Fitting an antibody to a charged face of a Pseudovibrio thioesterase

The chemical problem at this site was how to grip a surface rich in carboxylates and amides, with only scattered aromatic and aliphatic groups between them. Polar groups give up water when they are buried, so a binder has to offer them well-placed partners while also covering the nonpolar patches. The target was a thioesterase from Pseudovibrio, possibly just one domain of it, and the binder was an antibody Fv.

The target sequence: MFSKSVVSLRVLPSDIDMNIHLTNSRYLAMMDFGRVDHMSRTKLGKAIFRNKWTPLANHATVRFRRELPFMEPFKLESEIVYWTEEAAVMEQRFIFTRGQKKGIVAATGLVRVSMYDRAQKAFVPTTTVLQETDTPVRELKLQPHIEAFLKEEKAIQAYERKSAGIAPVDSLEIPAAENDQSKADNRKHG

The starting design: VH: QVQLVQSGAEVKKPGASVKVSCKASGYNFRYHALHWVRQAPGQGLEWMGTIKPLSGRTNYAQKFQGRVSMTRDTSTSTVYMELSSLRYEDTAVYYCARNGLKKLKGGRLLILLHFAYWGQGTLVTVSS VL: QSVLTQPASVSGSPGQSITISCTGTSSDVELLEYVSWYQQHPGKAPKLMIYEVSRRPSGVSSRFSGSKSGNTASLTISGLQAEDEADYYCFSSPSSTTYVFGGGTKLTVL

Structure prediction before any mutation:
Amino acid sequence: MFSKSVVSLRVLPSDIDMNIHLTNSRYLAMMDFGRVDHMSRTKLGKAIFRNKWTPLANHATVRFRRELPFMEPFKLESEIVYWTEEAAVMEQRFIFTRGQKKGIVAATGLVRVSMYDRAQKAFVPTTTVLQETDTPVRELKLQPHIEAFLKEEKAIQAYERKSAGIAPVDSLEIPAAENDQSKADNRKHG
Amino acid sequence: QVQLVQSGAEVKKPGASVKVSCKASGYNFRYHALHWVRQAPGQGLEWMGTIKPLSGRTNYAQKFQGRVSMTRDTSTSTVYMELSSLRYEDTAVYYCARNGLKKLKGGRLLILLHFAYWGQGTLVTVSS
Amino acid sequence: QSVLTQPASVSGSPGQSITISCTGTSSDVELLEYVSWYQQHPGKAPKLMIYEVSRRPSGVSSRFSGSKSGNTASLTISGLQAEDEADYYCFSSPSSTTYVFGGGTKLTVL
Repeated sequence: MFSKSVVSLRVLPSDIDMNIHLTNSRYLAMMDFGRVDHMSRTKLGKAIFRNKWTPLANHATVRFRRELPFMEPFKLESEIVYWTEEAAVMEQRFIFTRGQKKGIVAATGLVRVSMYDRAQKAFVPTTTVLQETDTPVRELKLQPHIEAFLKEEKAIQAYERKSAGIAPVDSLEIPAAENDQSKADNRKHG
Repeated sequence: QVQLVQSGAEVKKPGASVKVSCKASGYNFRYHALHWVRQAPGQGLEWMGTIKPLSGRTNYAQKFQGRVSMTRDTSTSTVYMELSSLRYEDTAVYYCARNGLKKLKGGRLLILLHFAYWGQGTLVTVSS
Repeated sequence: QSVLTQPASVSGSPGQSITISCTGTSSDVELLEYVSWYQQHPGKAPKLMIYEVSRRPSGVSSRFSGSKSGNTASLTISGLQAEDEADYYCFSSPSSTTYVFGGGTKLTVL
């Protein structure tokens, strides 16, 4: 699940607007395809189907650095760069594969993805998704730009709850098992 | 606090089956795998298999493949281990166990590889 | 049946240090990267003493330490006390879905 997925693509006539470049809305569509490819190459796709989970990409950002011209070949890399109990953060990179720009990143996106279990009517904790897919946990380091992305998501959630008259989520319930390591390890510092 | 409470001792004849229960409390039962480990008298610990309560998926040690069945009942937070075609060498104490957790900065939980919580054990005796 | 090999027994006198070895097979390159150690007294469930090679859980005496060199993990008990007399098992995960205990080592405190 933590391995990098790579898809080779080309800017097609259906992908451009009157500016003869990959239109901004098509970046999101290609990112969706890249995440589907990542799921299909890992045990995650089988687990989603078997357990009737719904993957939810509830927050995406794309930073455009260079345009991808008509017929430009590129690769789309998709990789989990961080996770929280509620979600994984996937980084997706559009990279030139030819010419003088070879290896240059044309655009970078971050996407927050969670798993909703329709049968349980609840989100599946990320660590439980890893257990269900027999995936060894990787701690992954929190980079500053990922931290900012996650803080933005929390601020938006808080703003939307206040506008709807819903109480703030100040004290998220930790799964009931927070003590199990504390009987064998130092109690929570966190 | 995490507790794993097992069913009582059993005496069975060769060829019969035994079903041992393990009731979990103090955590969200469906989100954590449970393992079964046995220990014959004077012998070492032997991992038998794992059940994931959310999906019901299991992984069994090759030695027990075909004879062991692990199930769960999420409404009672209970897992079951059934061992069939019992032999004299199946006389053992059977334990259920759960992985440890580590809380990281930012409130993340890591599921650790080791078994941090153990049931009290269930003696199963196979005799004529 | 264990891919983890331990000596059957070790002994020491009160106040001494002893080391219990746990040797993996040469074909399992990462087998010992997450080794754990359990102590078991007669009639009791196992108790975790060391995890992730050398980490000590809260409430476990600093007299217990763990290390790894090549294909061998070691549990060291310093300042032996009578209550350290027990069986000791190393433990690891050969794959993401399987688990294994070493054969066990009986520690006798003379």

All the structures and binding effects you will meet here came from computer prediction, with none measured at the bench. Numbering runs sequentially along each chain. Binder residues carry the label VH or VL, and unlabelled residues belong to the target.

At the start, CDR-H1 and CDR-H2 lay along the target from Gln120 to Asp134. The long CDR-H3 reached Trp83 and its neighbours, and parts of both chains touched the target's C-terminal tail. Each mutant was compared with the working design, meaning the best one so far.

We began by swapping VH Leu109 to Val, in CDR-H3, which was predicted to leave an about equally good binder. The leucine had packed against Glu85, Ile174 and Pro175. With the shorter valine the pose shifted, and a backbone hydrogen bond to Glu85 replaced that packing, perhaps an even trade. We kept the leucine.

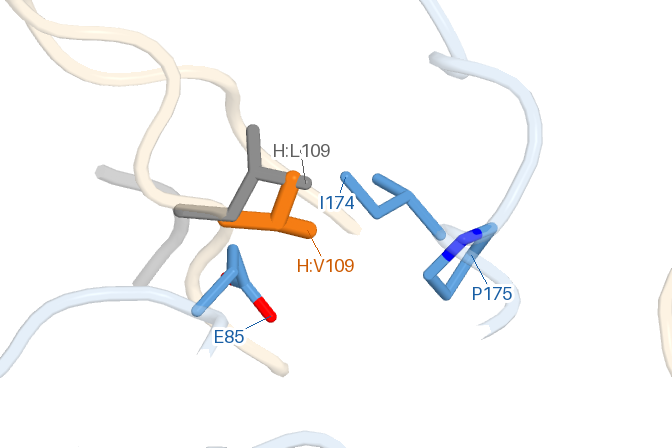
VH Leu109 to Val near Glu85, Ile174 and Pro175, with the old side chain in gray, the new in orange and target residues in blue. These views use one predicted model apiece and draw its polar contacts as dashes; the description keeps to bonds found in a majority of the models.

With VH Ala116 to Leu, predicted affinity fell. This CDR-H3 alanine had no steady contact, whereas the leucine rested on Asp180, and in the shifted pose VH Arg98 formed a salt bridge with Glu178. Crowding a carboxylate with hydrocarbon may have cost more than these contacts repaid.

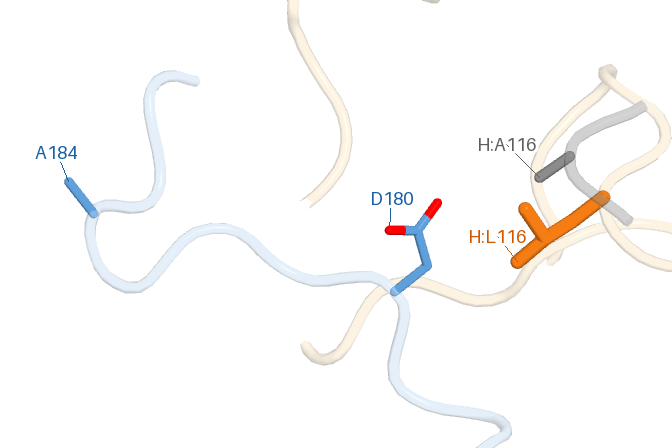
VH Ala116 to Leu beside Asp180 and Ala184.

The mutant combining VH Ile111 to Phe and VH Tyr117 to Leu performed far worse than the working design in the prediction. In CDR-H3, the isoleucine had packed on Thr127 and Gln131, while the tyrosine lay against Asp180 and hydrogen-bonded to the backbone there and at Gln181. No reliable pose emerged, so added bulk and a missing hydroxyl both remained suspects.

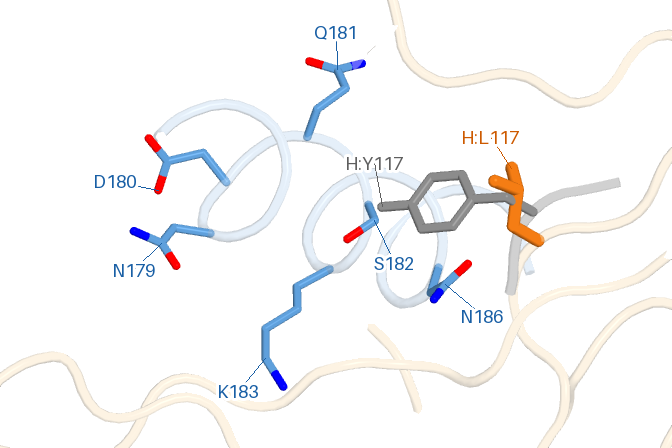
VH Tyr117 to Leu near Asp180, Gln181 and their neighbours.

Next came VH Arg98 to Lys with VH Gly100 to Arg, and the result was a looser predicted binder. Neither CDR-H3 position had held a steady contact. Now the lysine paired with Glu178, and the arginine hydrogen-bonded to the backbone of Ala177 and Glu178. But the pose moved, and despite further new contacts at Glu85 and Pro175, VH Leu104 came off Glu139. Attractive charge pairs did not guarantee a better fit overall.

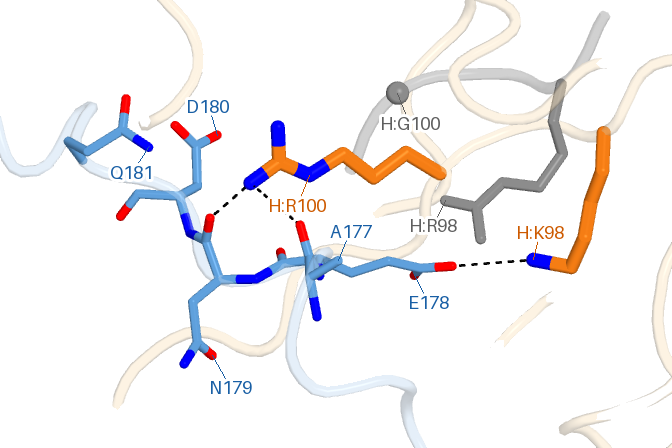
VH Gly100 to Arg and VH Arg98 to Lys near target residues Ala177 through Gln181.

Once VH Leu110 to Phe and VL Tyr51 to Arg were in the sequence, computed affinity was far lower. The CDR-H3 leucine had sat against Trp83 and Val137, and the framework tyrosine against Asp185. An aromatic ring by a tryptophan and a cation by an aspartate both sound reasonable, yet the complex could not be placed with confidence, and neither could be singled out.

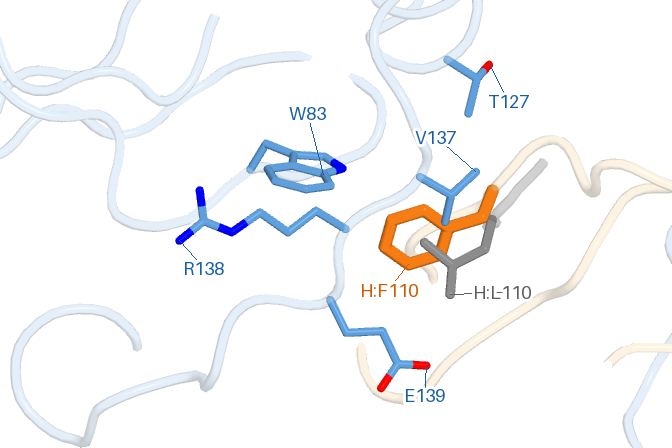
VH Leu110 to Phe near Trp83, Val137 and Glu139.

Swapping in VH Leu54 to Arg and VL Tyr51 to Lys left a much weaker predicted binder. The CDR-H2 leucine had covered Trp53 and Glu132, and the tyrosine's ring was again taken from Asp185. Long, charged side chains may have been poor substitutes for that packing, although there was no trustworthy pose to check.

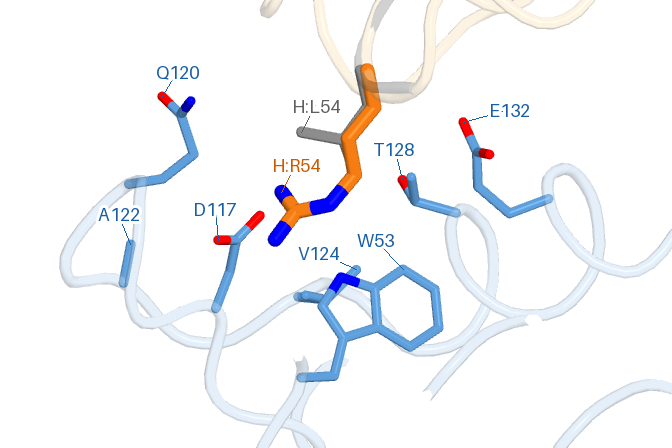
VH Leu54 to Arg near Trp53 and Glu132, with the mutant laid onto the earlier design's pose.

With VH Tyr27 to Ile and VH Tyr117 to Ala, modelled affinity dropped sharply. The first tyrosine, in CDR-H1, had no steady target contact, while alanine at the second removed the ring and hydroxyl that had met Asp180 and Gln181. The binding arrangement became uncertain, and the two effects could not be separated.

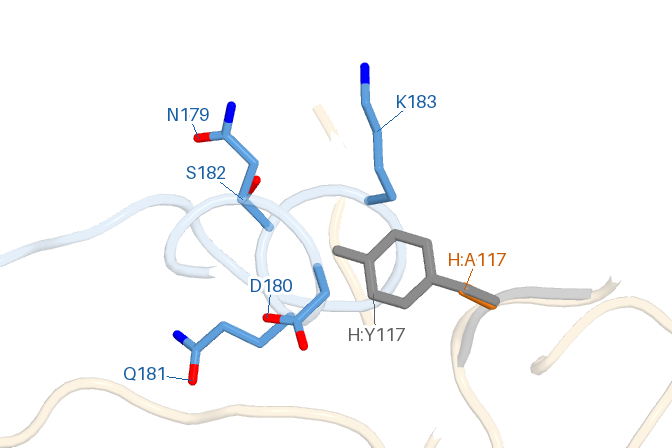
VH Tyr117 to Ala near Asp180 and Gln181, with the mutant overlaid on the earlier pose.

Against the target, the mutant carrying VH Ser55 to Ile and VH Gly100 to Ala was predicted to do worse. The CDR-H2 serine had hydrogen-bonded to Glu132, which an isoleucine side chain cannot do. The glycine had no steady contact but may have given CDR-H3 useful freedom. Without a dependable pose, both explanations stayed open.

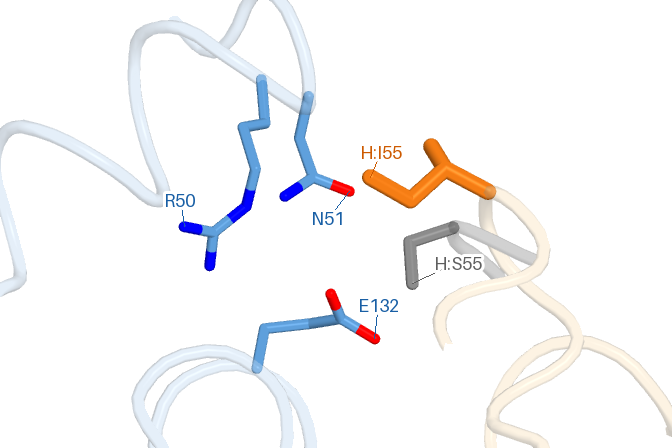
VH Ser55 to Ile beside Arg50, Asn51 and Glu132.

We then evaluated VH Lys103 to Asn, and the predicted binding was looser. This CDR-H3 lysine had only grazed Ile174, and the asparagine only grazed Asn179, but the pose shifted and VH Leu104 lost Glu139. A long cation may have suited this acidic surface better than a short, neutral amide.

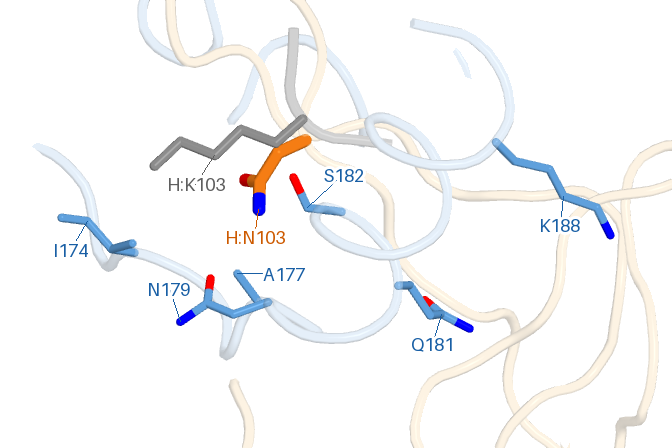
VH Lys103 to Asn near Ile174, Asn179 and Gln181.

Once VH Tyr27 to Asn was introduced, expected affinity was much lower, and no convincing pose remained. Since the tyrosine had no steady hold on the target, its contacts could not explain this. Its ring may have supported the shape of CDR-H1, which would also fit the earlier mutant with isoleucine here.

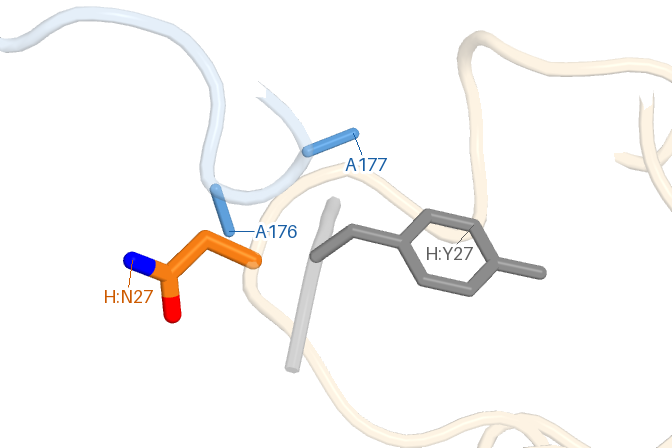
VH Tyr27 to Asn near Ala176 and Ala177, with the mutant placed on the earlier pose.

Swapping VH Asn99 to Phe gave a far weaker binder in the prediction. The asparagine, at the base of CDR-H3, had merely brushed Gln131. The mutant's placement was unresolved, but a large nonpolar ring plausibly did not fit where a small amide had.

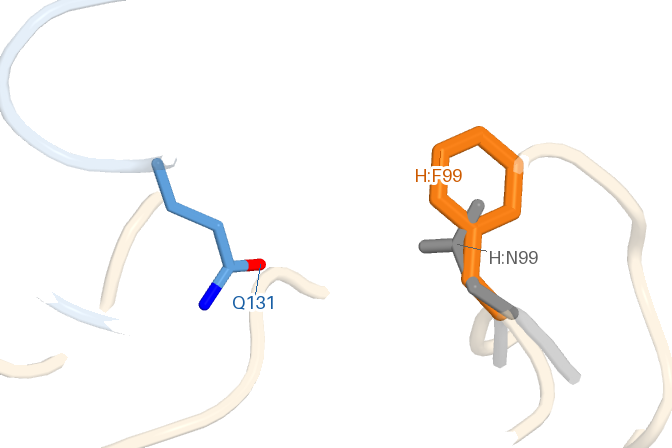
VH Asn99 to Phe beside Gln131.

With VH Asn28 to Lys and VH Leu104 to Gly, predicted affinity declined. The CDR-H1 position had no steady contact before or after. In CDR-H3, glycine gave up the leucine's packing on Glu139, and the pose shifted. That lost packing was a plausible cause, though it was not tested alone.

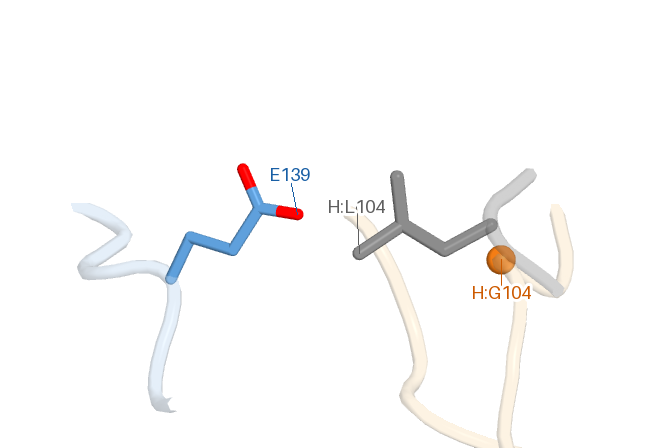
VH Leu104 to Gly beside Glu139.

The mutant pairing VH Asn28 to Lys with VH Lys103 to Arg was computed to outperform the working design. The pose shifted and the faint touch on Ile174 disappeared, but neither new side chain made a steady contact, so direct interactions did not explain the gain. Extra positive charge near an acidic target might have helped. Both substitutions went into the working design.

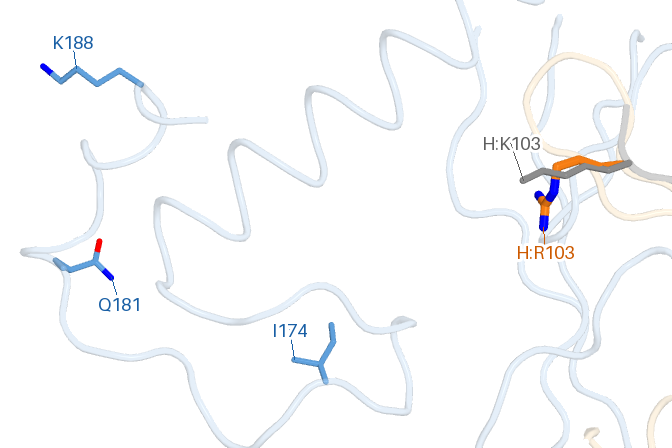
VH Lys103 to Arg near Ile174, Gln181 and Lys188.

On that background we evaluated VH Arg57 to Asp with VH Ile111 to Thr, which made a looser predicted binder. The CDR-H2 arginine had sat close to the like-charged Arg50, but it also bridged to Asp134 and hydrogen-bonded to the Glu132 backbone. Aspartate gained a salt bridge with Arg50, lost both those bonds and brought its own charge near Glu132. Meanwhile, threonine only skimmed Thr127 and Gln131, where isoleucine had packed. Together, the losses apparently outweighed the new bridge.

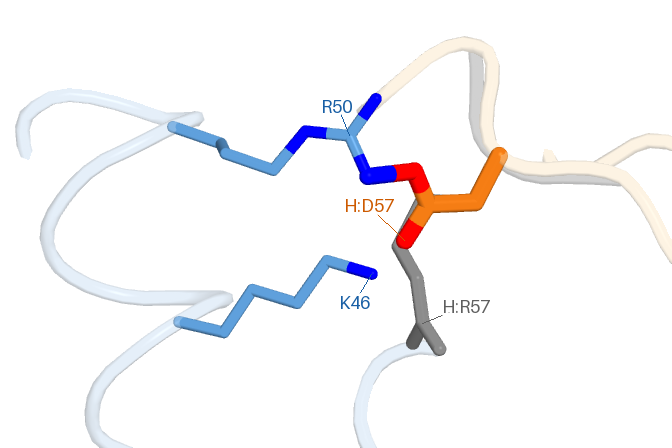
VH Arg57 to Asp near Lys46 and Arg50, with the old binder laid onto the new pose.

Once VH Leu54 to Glu and VH Leu110 to Asn were in place, modelled affinity was lower. The glutamate left Trp53 and Glu132 for Thr128 and a hydrogen bond to Gln120, ending up near the negative Asp117. The asparagine lost the packing on Trp83 and scarcely reached Val137 and Arg138. The shifted pose added bonds to Glu85 and Glu132 but shed other contacts, suggesting that at least one of these sites needed its hydrocarbon.

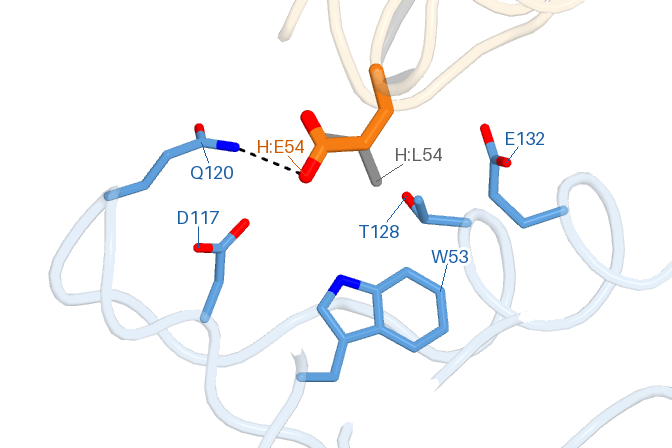
VH Leu54 to Glu near Trp53, Asp117 and Gln120, with the old binder overlaid on the new pose.

Swapping VH Arg108 to Gln, in CDR-H3, left a stronger predicted binder. The arginine had packed along Tyr82, Trp83 and Thr84, hydrogen-bonding to Tyr82 and the Trp83 backbone. Glutamine kept the packing on both aromatic residues and bonded to the backbones of Trp83 and Leu140. As the pose adjusted, the backbones of VH Gly106, VH Gly107 and VH Ser55 gained hydrogen bonds to Tyr82, Glu85 and Glu132, respectively. The shorter amide probably let the loop settle more closely, and it joined the working design.

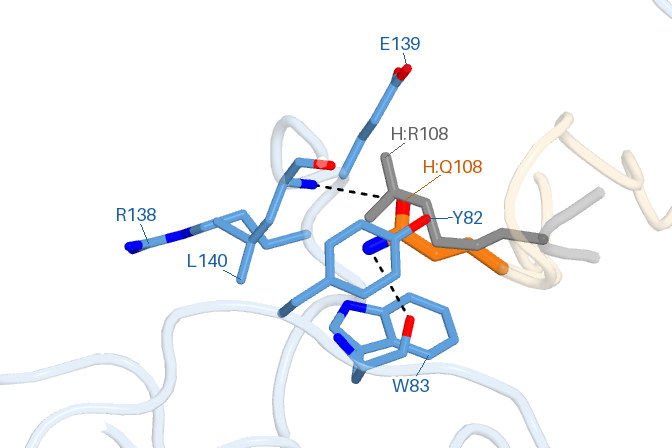
VH Arg108 to Gln near Tyr82, Trp83 and Leu140, with the old binder placed on the new pose.

With VH Gly106 to Tyr and VH Leu109 to Ile, predicted affinity rose. The glycine had offered only a backbone bond to Tyr82. Tyrosine packed against Leu142, Glu147, Leu150, Lys151 and Lys154 and hydrogen-bonded to Glu147, chemistry well suited to a ring with a polar tip. The leucine had by then been resting on Glu85 and Thr127, and isoleucine kept Thr127 while adding a backbone hydrogen bond to it. In the shifted pose, VH Lys105 took over the bond to Tyr82 and packed on Leu142, while VH Gln108 lost its bond to Trp83. Both substitutions were kept, and their credit could not be divided.

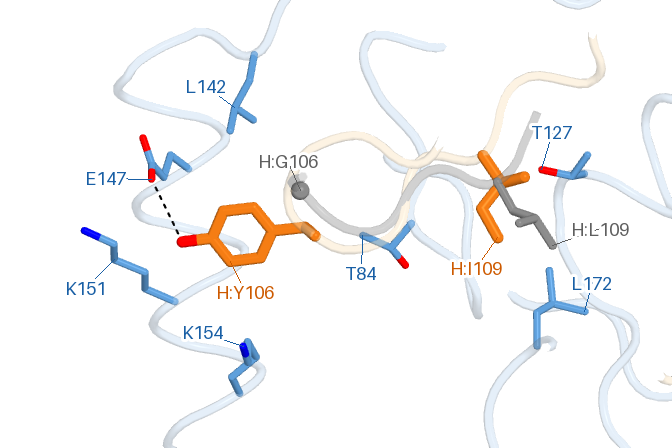
VH Gly106 to Tyr and VH Leu109 to Ile near Thr127, Leu142, Glu147, Lys151 and Lys154.

That made the best design overall, with a confidently modelled interface and predicted binding far better than at the start. It carried VH Lys28, VH Arg103, VH Tyr106, VH Gln108 and VH Ile109.

The final design: VH: QVQLVQSGAEVKKPGASVKVSCKASGYKFRYHALHWVRQAPGQGLEWMGTIKPLSGRTNYAQKFQGRVSMTRDTSTSTVYMELSSLRYEDTAVYYCARNGLKRLKYGQILILLHFAYWGQGTLVTVSS VL: QSVLTQPASVSGSPGQSITISCTGTSSDVELLEYVSWYQQHPGKAPKLMIYEVSRRPSGVSSRFSGSKSGNTASLTISGLQAEDEADYYCFSSPSSTTYVFGGGTKLTVL

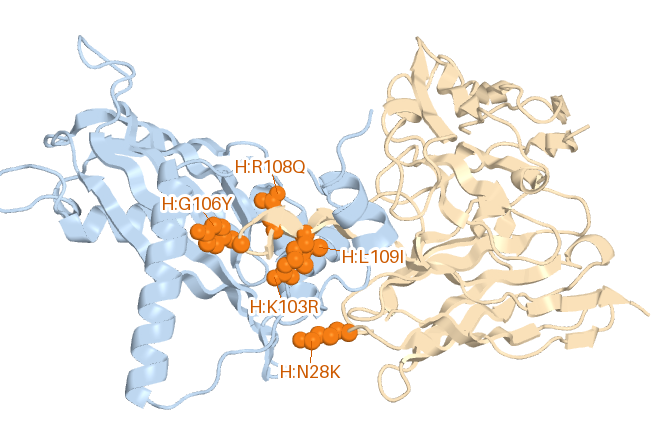
The whole final complex, with the target pale blue, the binder pale orange and side chains that differ from the start as orange spheres.

So what did this target want? The predictions favored a CDR-H3 with a neutral amide at VH 108 against Tyr82 and Trp83, and a tyrosine at VH 106 reaching the helix around Glu147. They favored a cation at VH 103, which ultimately paired with Glu85, and aliphatic side chains at VH 104, 109, 110 and 111 to cover Glu139, Thr127, Trp83 and Gln131. Alongside these, VH Arg30 and VH Tyr31 held Gln120 and Thr128, VH Leu54 and VH Ser55 met Glu132, and VH Lys52, VH Arg57, VL Ser96 and VL Thr97 gathered around Asp134.

The predictions argued against replacing VH Tyr27 or adding bulk at VH 99 or 116. With less certainty, because the substitutions came in pairs, they also disfavored acids in CDR-H2, polar or aromatic replacements for VH Leu110 and VH Ile111, and removing VH Tyr117 or VL Tyr51. New contacts with the target's tail brought no predicted gain, and the final interface did without that tail altogether.